# An antibody on the strand surface of an MliC family protein

## The surface under the antibody

The antibody covers one face of an MliC family protein from Terasakiella sp., built mostly from strands with loops at its edges. Proteins of this family are known as lysozyme inhibitors. The chain shown may be only one domain.

Target: MFKLHKHLFIVSLTLLSGACAMAQSNLTSYKCDDLAEISVQWQDDKALLQVGKTQKISLVHVRAASGARYANNQHEIWEHHGELRWTDKNGTVHLCKPTLP

Three arginines, Arg63, Arg69 and Arg85, give this face much of its positive charge. Glu76 adds a negative spot, while Val60, Val62, Trp78, Val93 and Leu95 offer greasy patches. The heavy chain covers the side around Arg63 and Arg69, and the light chain covers Arg85 and its neighbors.

Starting antibody, heavy and light variable domains: VH: EVQLQQSGAELVRPGASVKLSCTASGFPFKFEFVHWVKQRPEQGLEWIGRIYPKHGLKRYAPKFQDKATITADTSSNTAYLQLSSLTSEDTAVYYCTREDDDTDDPLSYWGQGTTLTVSS VL: DIQMTQTTSSLSASLGDRVTISCRASQDIFKELNWYQQKPDGTVKLLIYYTSKLYSGVPSRFSGSGSGTDYSLTISNLEQEDIATYFCQQEYSPLLTFGGGTKVEIK

In silico complex, binder last:
Amino acid sequence: MFKLHKHLFIVSLTLLSGACAMAQSNLTSYKCDDLAEISVQWQDDKALLQVGKTQKISLVHVRAASGARYANNQHEIWEHHGELRWTDKNGTVHLCKPTLP
Amino acid sequence: EVQLQQSGAELVRPGASVKLSCTASGFPFKFEFVHWVKQRPEQGLEWIGRIYPKHGLKRYAPKFQDKATITADTSSNTAYLQLSSLTSEDTAVYYCTREDDDTDDPLSYWGQGTTLTVSS
Amino acid sequence: DIQMTQTTSSLSASLGDRVTISCRASQDIFKELNWYQQKPDGTVKLLIYYTSKLYSGVPSRFSGSGSGTDYSLTISNLEQEDIATYFCQQEYSPLLTFGGGTKVEIK
Repeated sequence: MFKLHKHLFIVSLTLLSGACAMAQSNLTSYKCDDLAEISVQWQDDKALLQVGKTQKISLVHVRAASGARYANNQHEIWEHHGELRWTDKNGTVHLCKPTLP
Repeated sequence: EVQLQQSGAELVRPGASVKLSCTASGFPFKFEFVHWVKQRPEQGLEWIGRIYPKHGLKRYAPKFQDKATITADTSSNTAYLQLSSLTSEDTAVYYCTREDDDTDDPLSYWGQGTTLTVSS
Repeated sequence: DIQMTQTTSSLSASLGDRVTISCRASQDIFKELNWYQQKPDGTVKLLIYYTSKLYSGVPSRFSGSGSGTDYSLTISNLEQEDIATYFCQQEYSPLLTFGGGTKVEIK
């Protein structure tokens, strides 16, 4: 998972600024390193993950020292500085970058 | 200070079930992942799974999906590991451990371990 | 599953020796590798995280290095209290996996 050290100047303000810049958008689309296409609909205490055109998967907010981390029993996403790490139900890690809507 | 206090040693028969406990203090148990790790005699460490107590979210290593059930009780700050259909392969020391809240992910706080012996 | 391999299961060294323990991952883990020490009484402690970061309170004689699939832990000046088994562990995947361990003994 993305590891961030509090001493490396990864400022919570930078994270908040990124979240604030996207406050009017509740949907982000991503393309992953395996060419998978996913989208995330962001809410305060949950996120809705969609893989391709499949049914949305509900994830709940969990604690992280940095970034935004959401999980359920099968999936985990961890967003940091606009990039997303998605771990699927099989334990495969996908490194994903945002695309324009 | 962070402490993880585990229940005492268990001696059980094959085919039975057992429930091991891990009581936390010194951190906000509800909001921290607690992990379970198995170590068979003279063998390495195997990750069993984890729980996020606030939501009861759990994830297991594939090997333990049908063997282990992890639960948590936020009112007593206690995580549990239940093992079913016990065999001699389940004879091991079981550790509970918590992620470090400063750096995410590294398992920086460990309980003392609980010895489980499965013997006829 | 990301498999972690420590090919040396046991080694013997003298007090004061420089000891190096190797660990290999089955795929790139992007330096998300930790080292743990298990004392003979069973006590487990974190030593190194993110390949080379020294955890609070860990003596400076411990160091870590590596990238990609190949990682190592070094004890620059072996002391009696360093008799233990050392485990690597990846956290790139939330399905955590450990190496098989390397037991360090005094000659």

H: and L: mark the binder's chains, and residues without a prefix belong to the target. Numbering runs sequentially along each chain, not by an antibody scheme. The structures are computer models, and every verdict on binding comes from a computed score, not a measurement.

## Arginine contacts and the heavy-chain loops

Round 1. In this binder, H:R50Q with H:D102E is predicted to reduce binding. H:Arg50, in CDR-H2, forms a salt bridge with Glu76, although the like-charged Arg69 is close. H:Gln50 holds no steady contact. Neutral glutamine cannot replace that salt bridge, which probably contributes to the loss. In CDR-H3, residue 102 only grazes Ala65 before and after. The starting design remains the current lead.

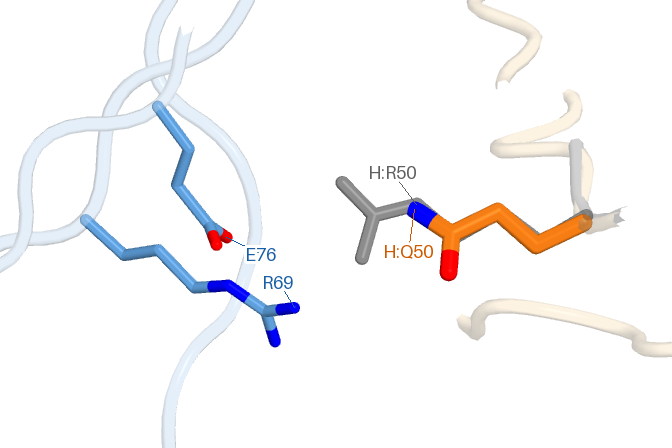
H:R50Q beside Arg69 and Glu76, with the old side chain gray, the new one orange and the target blue. Dashes in these pictures mark polar contacts in a single prediction; the text goes by what most predictions agree on, which may be fewer bonds.

Round 2. As long as H:F33L, H:Y52F and L:E91M are included, the binder is predicted to underperform the current lead. H:Tyr52 packs on Val62 and Arg63, and its side chain hydrogen-bonds to the backbone of Arg63. H:Phe52 keeps only Val62, plausibly because it lacks the hydroxyl. H:Leu33, in CDR-H1, keeps Val62 but loses Arg69. L:Met91, in CDR-L3, trades a slight touch on Met1 for one on Arg85. Nearby, H:Asp101 gains a salt bridge with Arg63 while H:Asp105 loses one with Arg69. The lead stands.

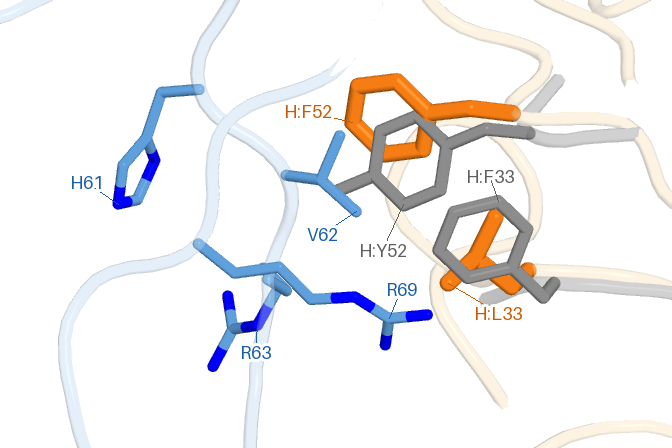
H:Y52F and H:F33L beside His61, Val62, Arg63 and Arg69.

Round 3. It would seem that H:R59V, L:Y49W and L:Y92T together leave predicted affinity for the target much lower. H:Arg59, in CDR-H2, packs on Gln74, and its side chain hydrogen-bonds to the backbones of Gln74 and Asp88. L:Tyr92, in CDR-L3, packs on Arg85, Val93 and Leu95, and its backbone hydrogen-bonds to Arg85. L:Tyr49, in the framework, has no steady contact. The model cannot place any of the replacements reliably. Valine's inability to hydrogen-bond through its side chain may matter, but the three effects are not separated. The lead is unchanged.

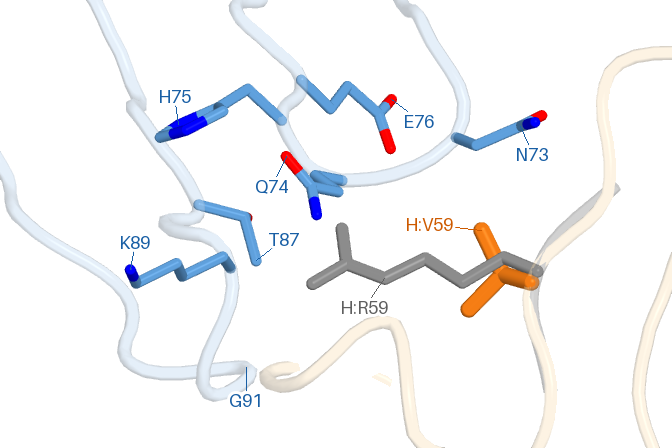
H:R59V near Asn73, Gln74, His75, Glu76, Thr87, Lys89 and Gly91.

Round 4. Status of H:D101Y with H:D104K: predicted affinity roughly retained from the current lead. Both sit in CDR-H3. H:Asp101 offers Arg63 only a backbone hydrogen bond; H:Tyr101 hydrogen-bonds to Arg63 and packs on it and Ala64. H:Lys104 keeps Trp78 but gives up Ala65, including a hydrogen bond to its backbone, and sits near like-charged Arg85. H:Glu32 loses its salt bridge with Arg63, and H:Tyr52 its packing there. Gains at 101 may offset these losses. Neither mutation is carried forward.

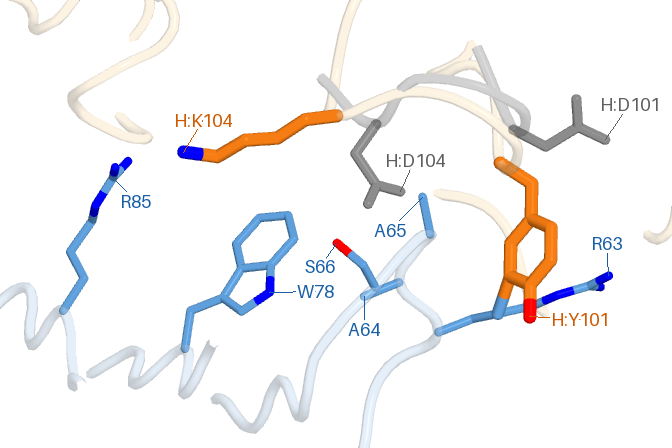
H:D104K and H:D101Y beside Arg63, Ala64, Ala65, Ser66, Trp78 and Arg85.

Round 5. Mutant H:R59N, H:D101E, H:D105N; predicted target binding about preserved. H:Asn59 redirects its side-chain hydrogen bonds to the backbones of Asn72 and Asn73. H:Glu101 forms a salt bridge with Arg63, while H:Asn105 loses the salt bridge with Arg69 and the packing on Trp78. H:His55 gains a hydrogen bond to the backbone of His61, but H:Tyr52 loses packing on Arg63 and H:Leu57 loses it on Val60. The new charge pairing may balance the lost one. The lead does not change.

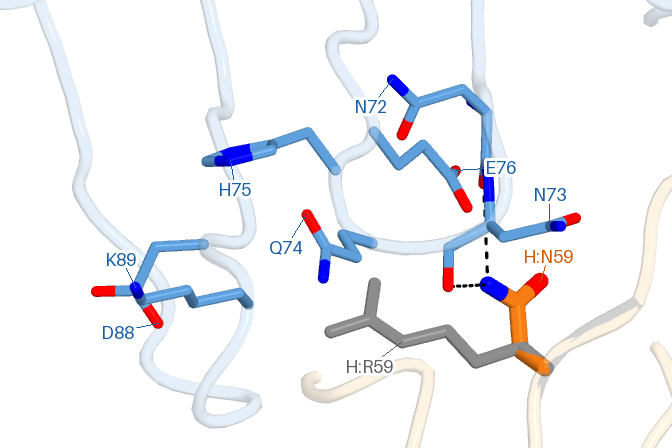
H:R59N beside Asn72, Asn73, Gln74, His75, Glu76, Asp88 and Lys89.

## Both chains across the strands

Round 6. In this binder, H:D102S, L:Y49F and L:S93L together are predicted to reduce binding sharply. L:Ser93, in CDR-L3, only skims Gly91 and Val93; L:Leu93 packs on Val93, and L:Pro94 gains Gly91. In exchange, L:Leu95 loses Gly91 and H:Arg59 loses its hydrogen bond to the backbone of Asp88. Positions 102 and 49 look unchanged. The bulkier leucine may disturb its neighbors, but the contacts do not explain so large a drop. The lead stays.

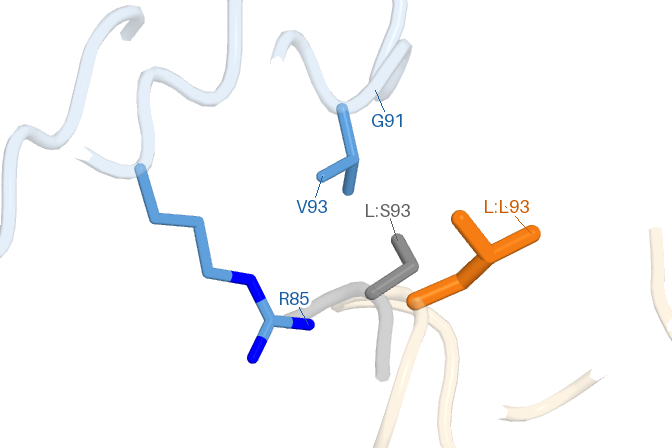
L:S93L beside Arg85, Gly91 and Val93.

Round 7. As long as H:K58T, H:D101Y and L:Y92F are included, the binder is predicted to outbind the current lead. H:Thr58 keeps the backbone hydrogen bond to Asn73, and L:Phe92 keeps all of L:Tyr92's contacts. H:Tyr101 hydrogen-bonds to Arg63, packs on it, and adds a backbone-to-backbone hydrogen bond with Ala65. H:Phe31 also reaches Arg63, though H:Glu32 loses its salt bridge there. The larger, aromatic side chain at 101 is a plausible source of the gain, but the mutations came together. All three join the lead.

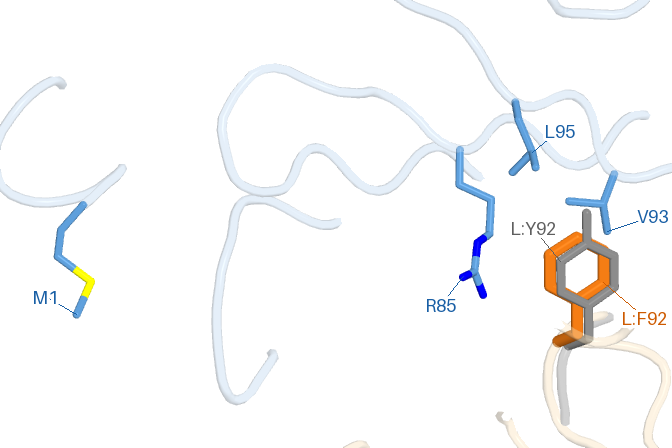
L:Y92F beside Met1, Arg85, Val93 and Leu95.

Round 8. It would seem that H:R50Y, H:H55V, H:R59H and L:P94H together leave predicted affinity far lower. In the lead, H:Arg50 bridges to Glu76, H:His55 packs on Val60, H:Arg59 hydrogen-bonds to the backbones of Gln74 and Asp88, and L:Pro94 packs on Thr87. None of the four replacements settles into a trustworthy position. Losing the positive charge at 50 may contribute, since tyrosine cannot form that salt bridge. The lead is kept.

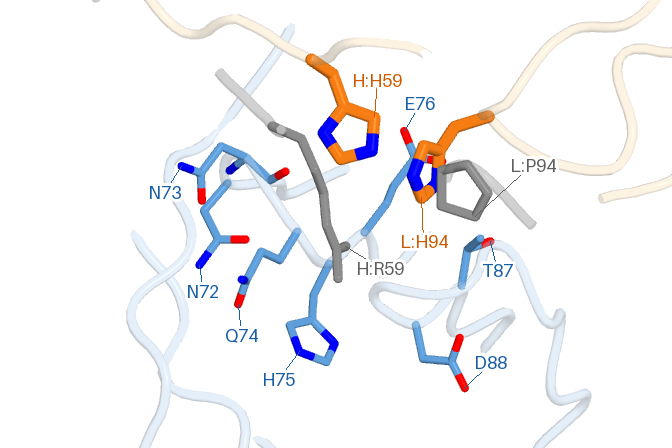
H:R59H and L:P94H near Asn72, Asn73, Gln74, His75, Glu76, Thr87 and Asp88.

Round 9. Status of H:P28G, L:E32R and L:L95V: predicted affinity diminished versus the current lead. L:Glu32, in CDR-L1, has a salt bridge with Arg85. L:Arg32 packs on Arg85 instead, setting like charge beside like charge, a probable cost. L:Val95 merely grazes Gly91, where L:Leu95 packed, and H:Gly28 loses a slight touch on Arg63. H:Arg59 also drops its bond to the backbone of Asp88, and L:Phe92 its packing on Arg85. The lead remains.

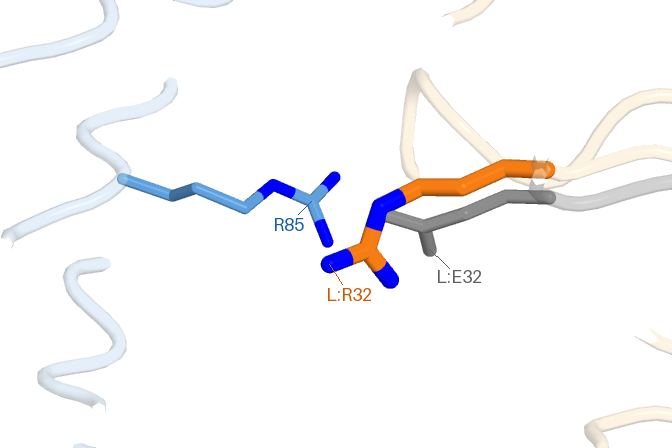
L:E32R beside Arg85.

Round 10. Mutant H:R59I, H:E99Q, L:F92L; predicted target binding greatly diminished. H:Ile59 just brushes Asn73, and its side chain cannot hydrogen-bond. H:Gln99, in CDR-H3, gives up the salt bridge with Arg69. L:Leu92 loses its backbone hydrogen bond to Arg85 and its packing on Leu95, leaving slight touches on Arg85 and Val93. Weakening three anchors at once plausibly explains the drop, without showing which matters most. The lead holds.

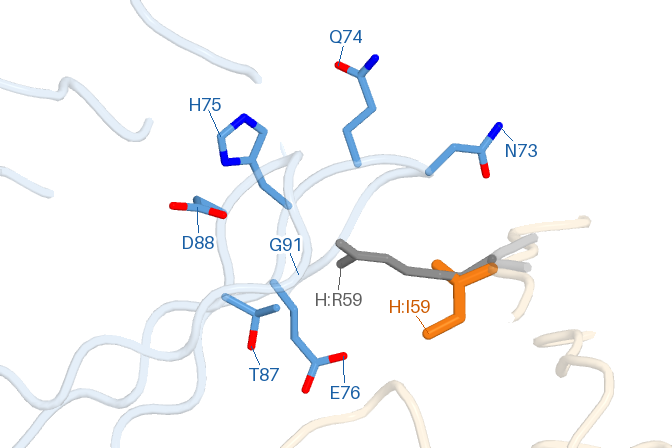
H:R59I near Asn73, Gln74, His75, Glu76, Thr87, Asp88 and Gly91.

Round 11. In this binder, H:F33A with H:Y101F is not predicted to alter binding appreciably. H:Ala33 gives up packing on Val62 and Arg69. H:Phe101 still packs on Arg63 but loses both hydrogen bonds, the one to Arg63 and the one with Ala65. H:Phe31 leaves Arg63, H:Tyr52 loses its bond to that residue's backbone, and H:Arg50 no longer sits close to Arg69. So many lost contacts do not explain a near tie. The lead is not replaced.

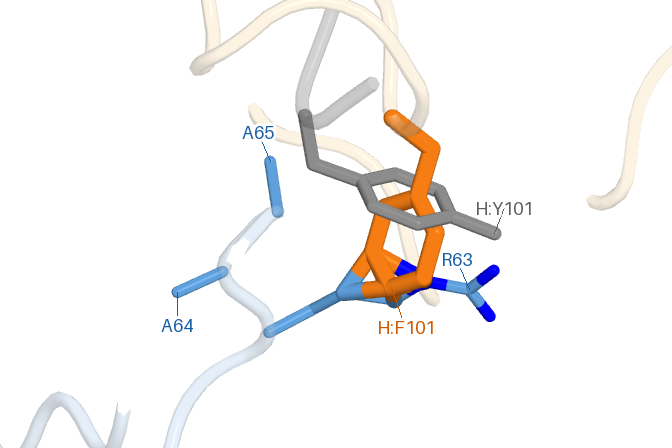
H:Y101F beside Arg63, Ala64 and Ala65.

Round 12. As long as H:Y101F and L:P94R are included, the binder is predicted to underperform the current lead. H:Phe101 packs on Arg63, Ala64 and Ala65, again without the hydrogen bonds. L:Arg94 gains a salt bridge with Glu76 and packs on it and Thr87, but sits near Arg69 and Arg85. That added positive charge may cost more than the salt bridge returns. The lead stays put.

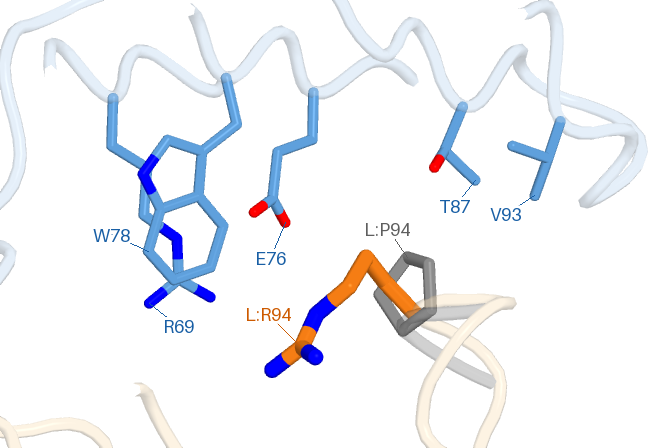
L:P94R beside Arg69, Glu76, Trp78, Thr87 and Val93.

## The Val60 patch and the Arg85 side

Round 13. It would seem that H:H55Y, H:L57V, L:F30Y and L:E32Y together leave predicted affinity higher. H:Tyr55 packs on Val60 as H:His55 did, and L:Tyr30 keeps Leu95. H:Val57 retains Asn72 but loses Val60 and Ala71. L:Tyr32 exchanges a salt bridge with Arg85 for a hydrogen bond and packing, while L:Phe92 loses its backbone hydrogen bond there. An aromatic ring that can also hydrogen-bond may suit Arg85, though the four are not separated. All four join the lead.

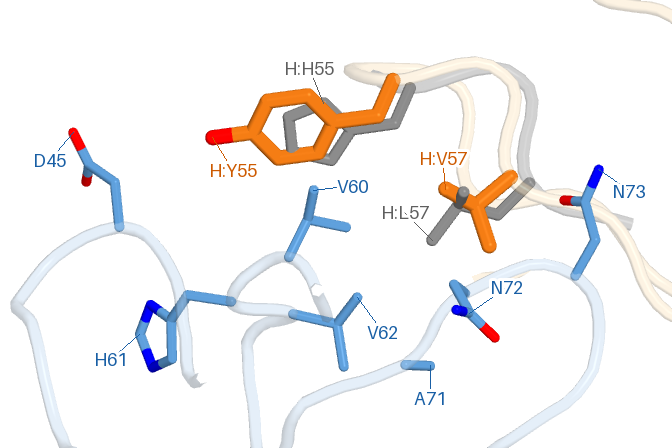
H:L57V and H:H55Y beside Asp45, Val60, His61, Val62, Ala71, Asn72 and Asn73.

Round 14. Status of H:Y55M with L:S93Y: predicted affinity heavily diminished versus the current lead. H:Met55 still packs on Val60, and L:Tyr93 now packs on Val93. H:Val57 gains Ala71, and L:Phe92 regains its backbone hydrogen bond to Arg85. Elsewhere, H:Arg59 loses packing on Gln74, and H:Asp104 loses Ala64 and its hydrogen bond to the backbone of Ala65. The contacts at the mutated positions do not explain the fall. The lead persists.

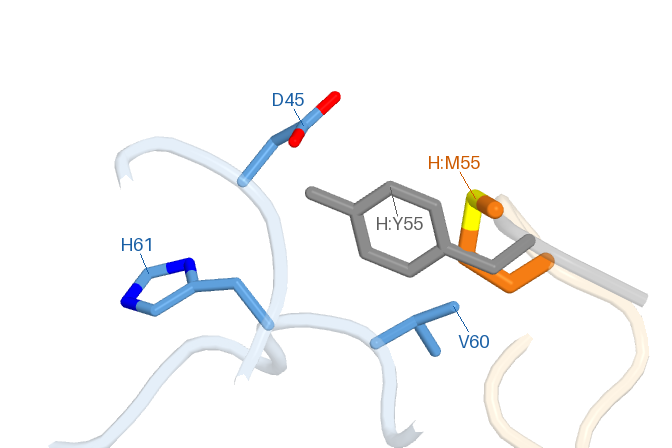
H:Y55M beside Asp45, Val60 and His61.

Round 15. Mutant H:Y52W, H:Y55I, L:Y32N; predicted target binding diminished. H:Trp52 packs on Val62 and Arg63 but loses the hydrogen bond to Arg63's backbone. H:Ile55 still packs on Val60. L:Asn32, smaller and without a ring, barely reaches Arg85, a likely weakness. H:Glu32 regains its salt bridge with Arg63, and H:Asp105 gains Ala64 and the backbone of Ala65, but H:Phe31 and H:Tyr101 lose their contacts with Arg63 and Ala65. The lead is retained.

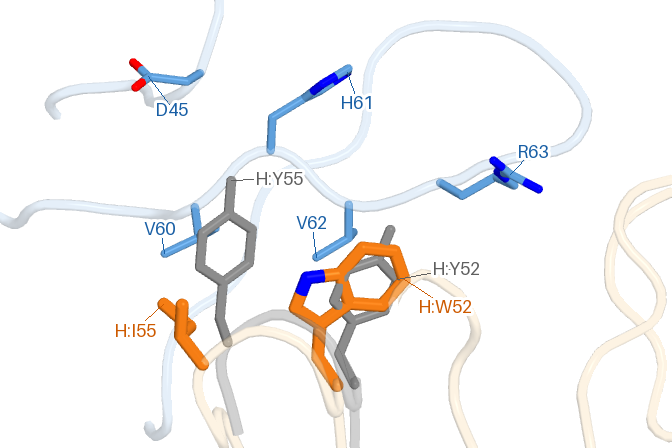
H:Y52W and H:Y55I beside Asp45, Val60, His61, Val62 and Arg63.

## The Arg63 corner

Round 16. In this binder, H:F33Y, H:T58S and H:D102S together are predicted to reduce binding. H:Tyr33 still packs on Val62 and Arg69, H:Ser58 keeps the backbone hydrogen bond to Asn73, and H:Ser102 only skims Ala65, as H:Asp102 did. The visible change is at H:Asp104, which loses Ala64 and Ala65. Why these swaps would cause that is not clear from the contacts. The lead carries on.

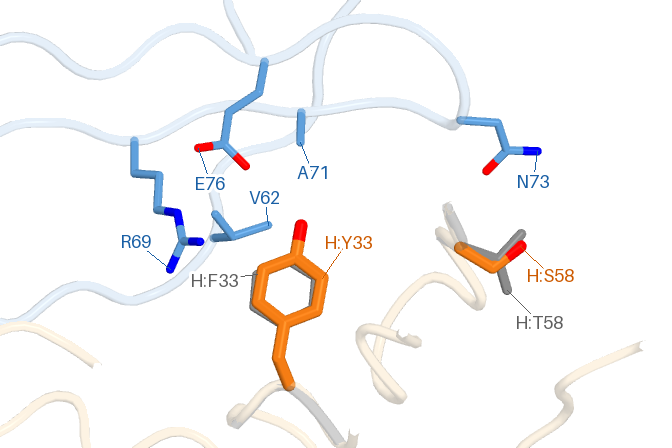
H:F33Y and H:T58S beside Val62, Arg69, Ala71, Asn73 and Glu76.

Round 17. As long as H:P28S and H:E32Y are included, the binder is predicted to outbind the current lead. H:Glu32 has no steady contact in that lead; H:Tyr32 packs on Arg63 and hydrogen-bonds to it. H:Ser28, like H:Pro28, touches nothing steadily. H:Tyr52 regains packing on Arg63 and H:Asp105 bonds to the backbone of Ala65, while H:Phe31 and H:Tyr101 lose contacts. Tyrosine's ring and hydroxyl plausibly suit Arg63. Both mutations join the lead.

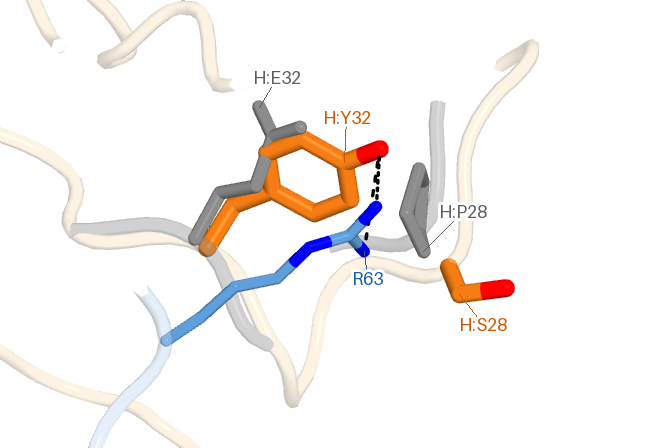
H:E32Y and H:P28S beside Arg63.

The overall best is this last lead, predicted to bind far better than the starting design. It carries H:P28S, H:E32Y, H:H55Y, H:L57V, H:K58T, H:D101Y, L:F30Y, L:E32Y and L:Y92F.

Final antibody, heavy and light variable domains: VH: EVQLQQSGAELVRPGASVKLSCTASGFSFKFYFVHWVKQRPEQGLEWIGRIYPKYGVTRYAPKFQDKATITADTSSNTAYLQLSSLTSEDTAVYYCTREDYDTDDPLSYWGQGTTLTVSS VL: DIQMTQTTSSLSASLGDRVTISCRASQDIYKYLNWYQQKPDGTVKLLIYYTSKLYSGVPSRFSGSGSGTDYSLTISNLEQEDIATYFCQQEFSPLLTFGGGTKVEIK

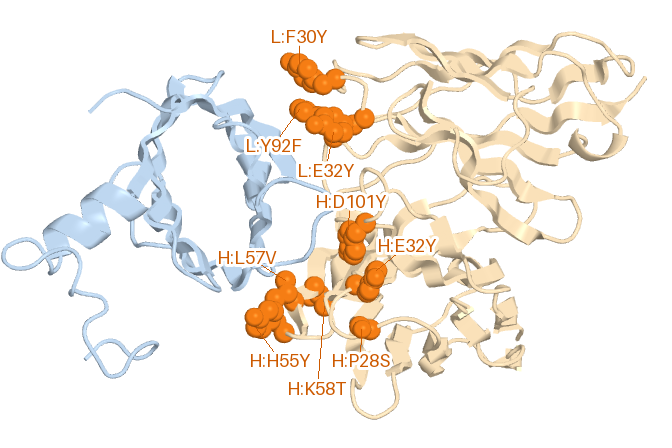
The whole final complex, with the target pale blue, the binder pale orange and the side chains that differ from the start as orange spheres.

## What this target wants from a binder

The predictions favor aromatic side chains around the exposed arginines. Tyrosines at H:32 and H:101 suit Arg63, although phenylalanine at H:101 held level in one pairing. H:Tyr52 is best kept: both phenylalanine and tryptophan lost its hydrogen bond in weaker combinations. At Arg85, L:Tyr32 looks better than arginine or asparagine, and L:92 favors phenylalanine or tyrosine over threonine or leucine.

Charge should be matched. H:Arg50 facing Glu76 and H:Glu99 facing Arg69 are worth preserving, while extra positive charge at L:32 or L:94 looks risky. H:Arg59 is the safest choice there; asparagine was tolerated in one combination, but valine, isoleucine and histidine all appeared in steep predicted losses.

For Val60, the predictions favor tyrosine at H:55 over methionine, isoleucine or valine, though packing alone does not explain why. Small L:Ser93 is preferable to leucine or tyrosine, and L:Pro94 and L:Leu95 are best left alone. H:Phe33 is less settled: leucine and tyrosine came with losses, yet alanine came with a tie. Most of these mutations were tested in company, so each preference is a guide rather than a proven effect.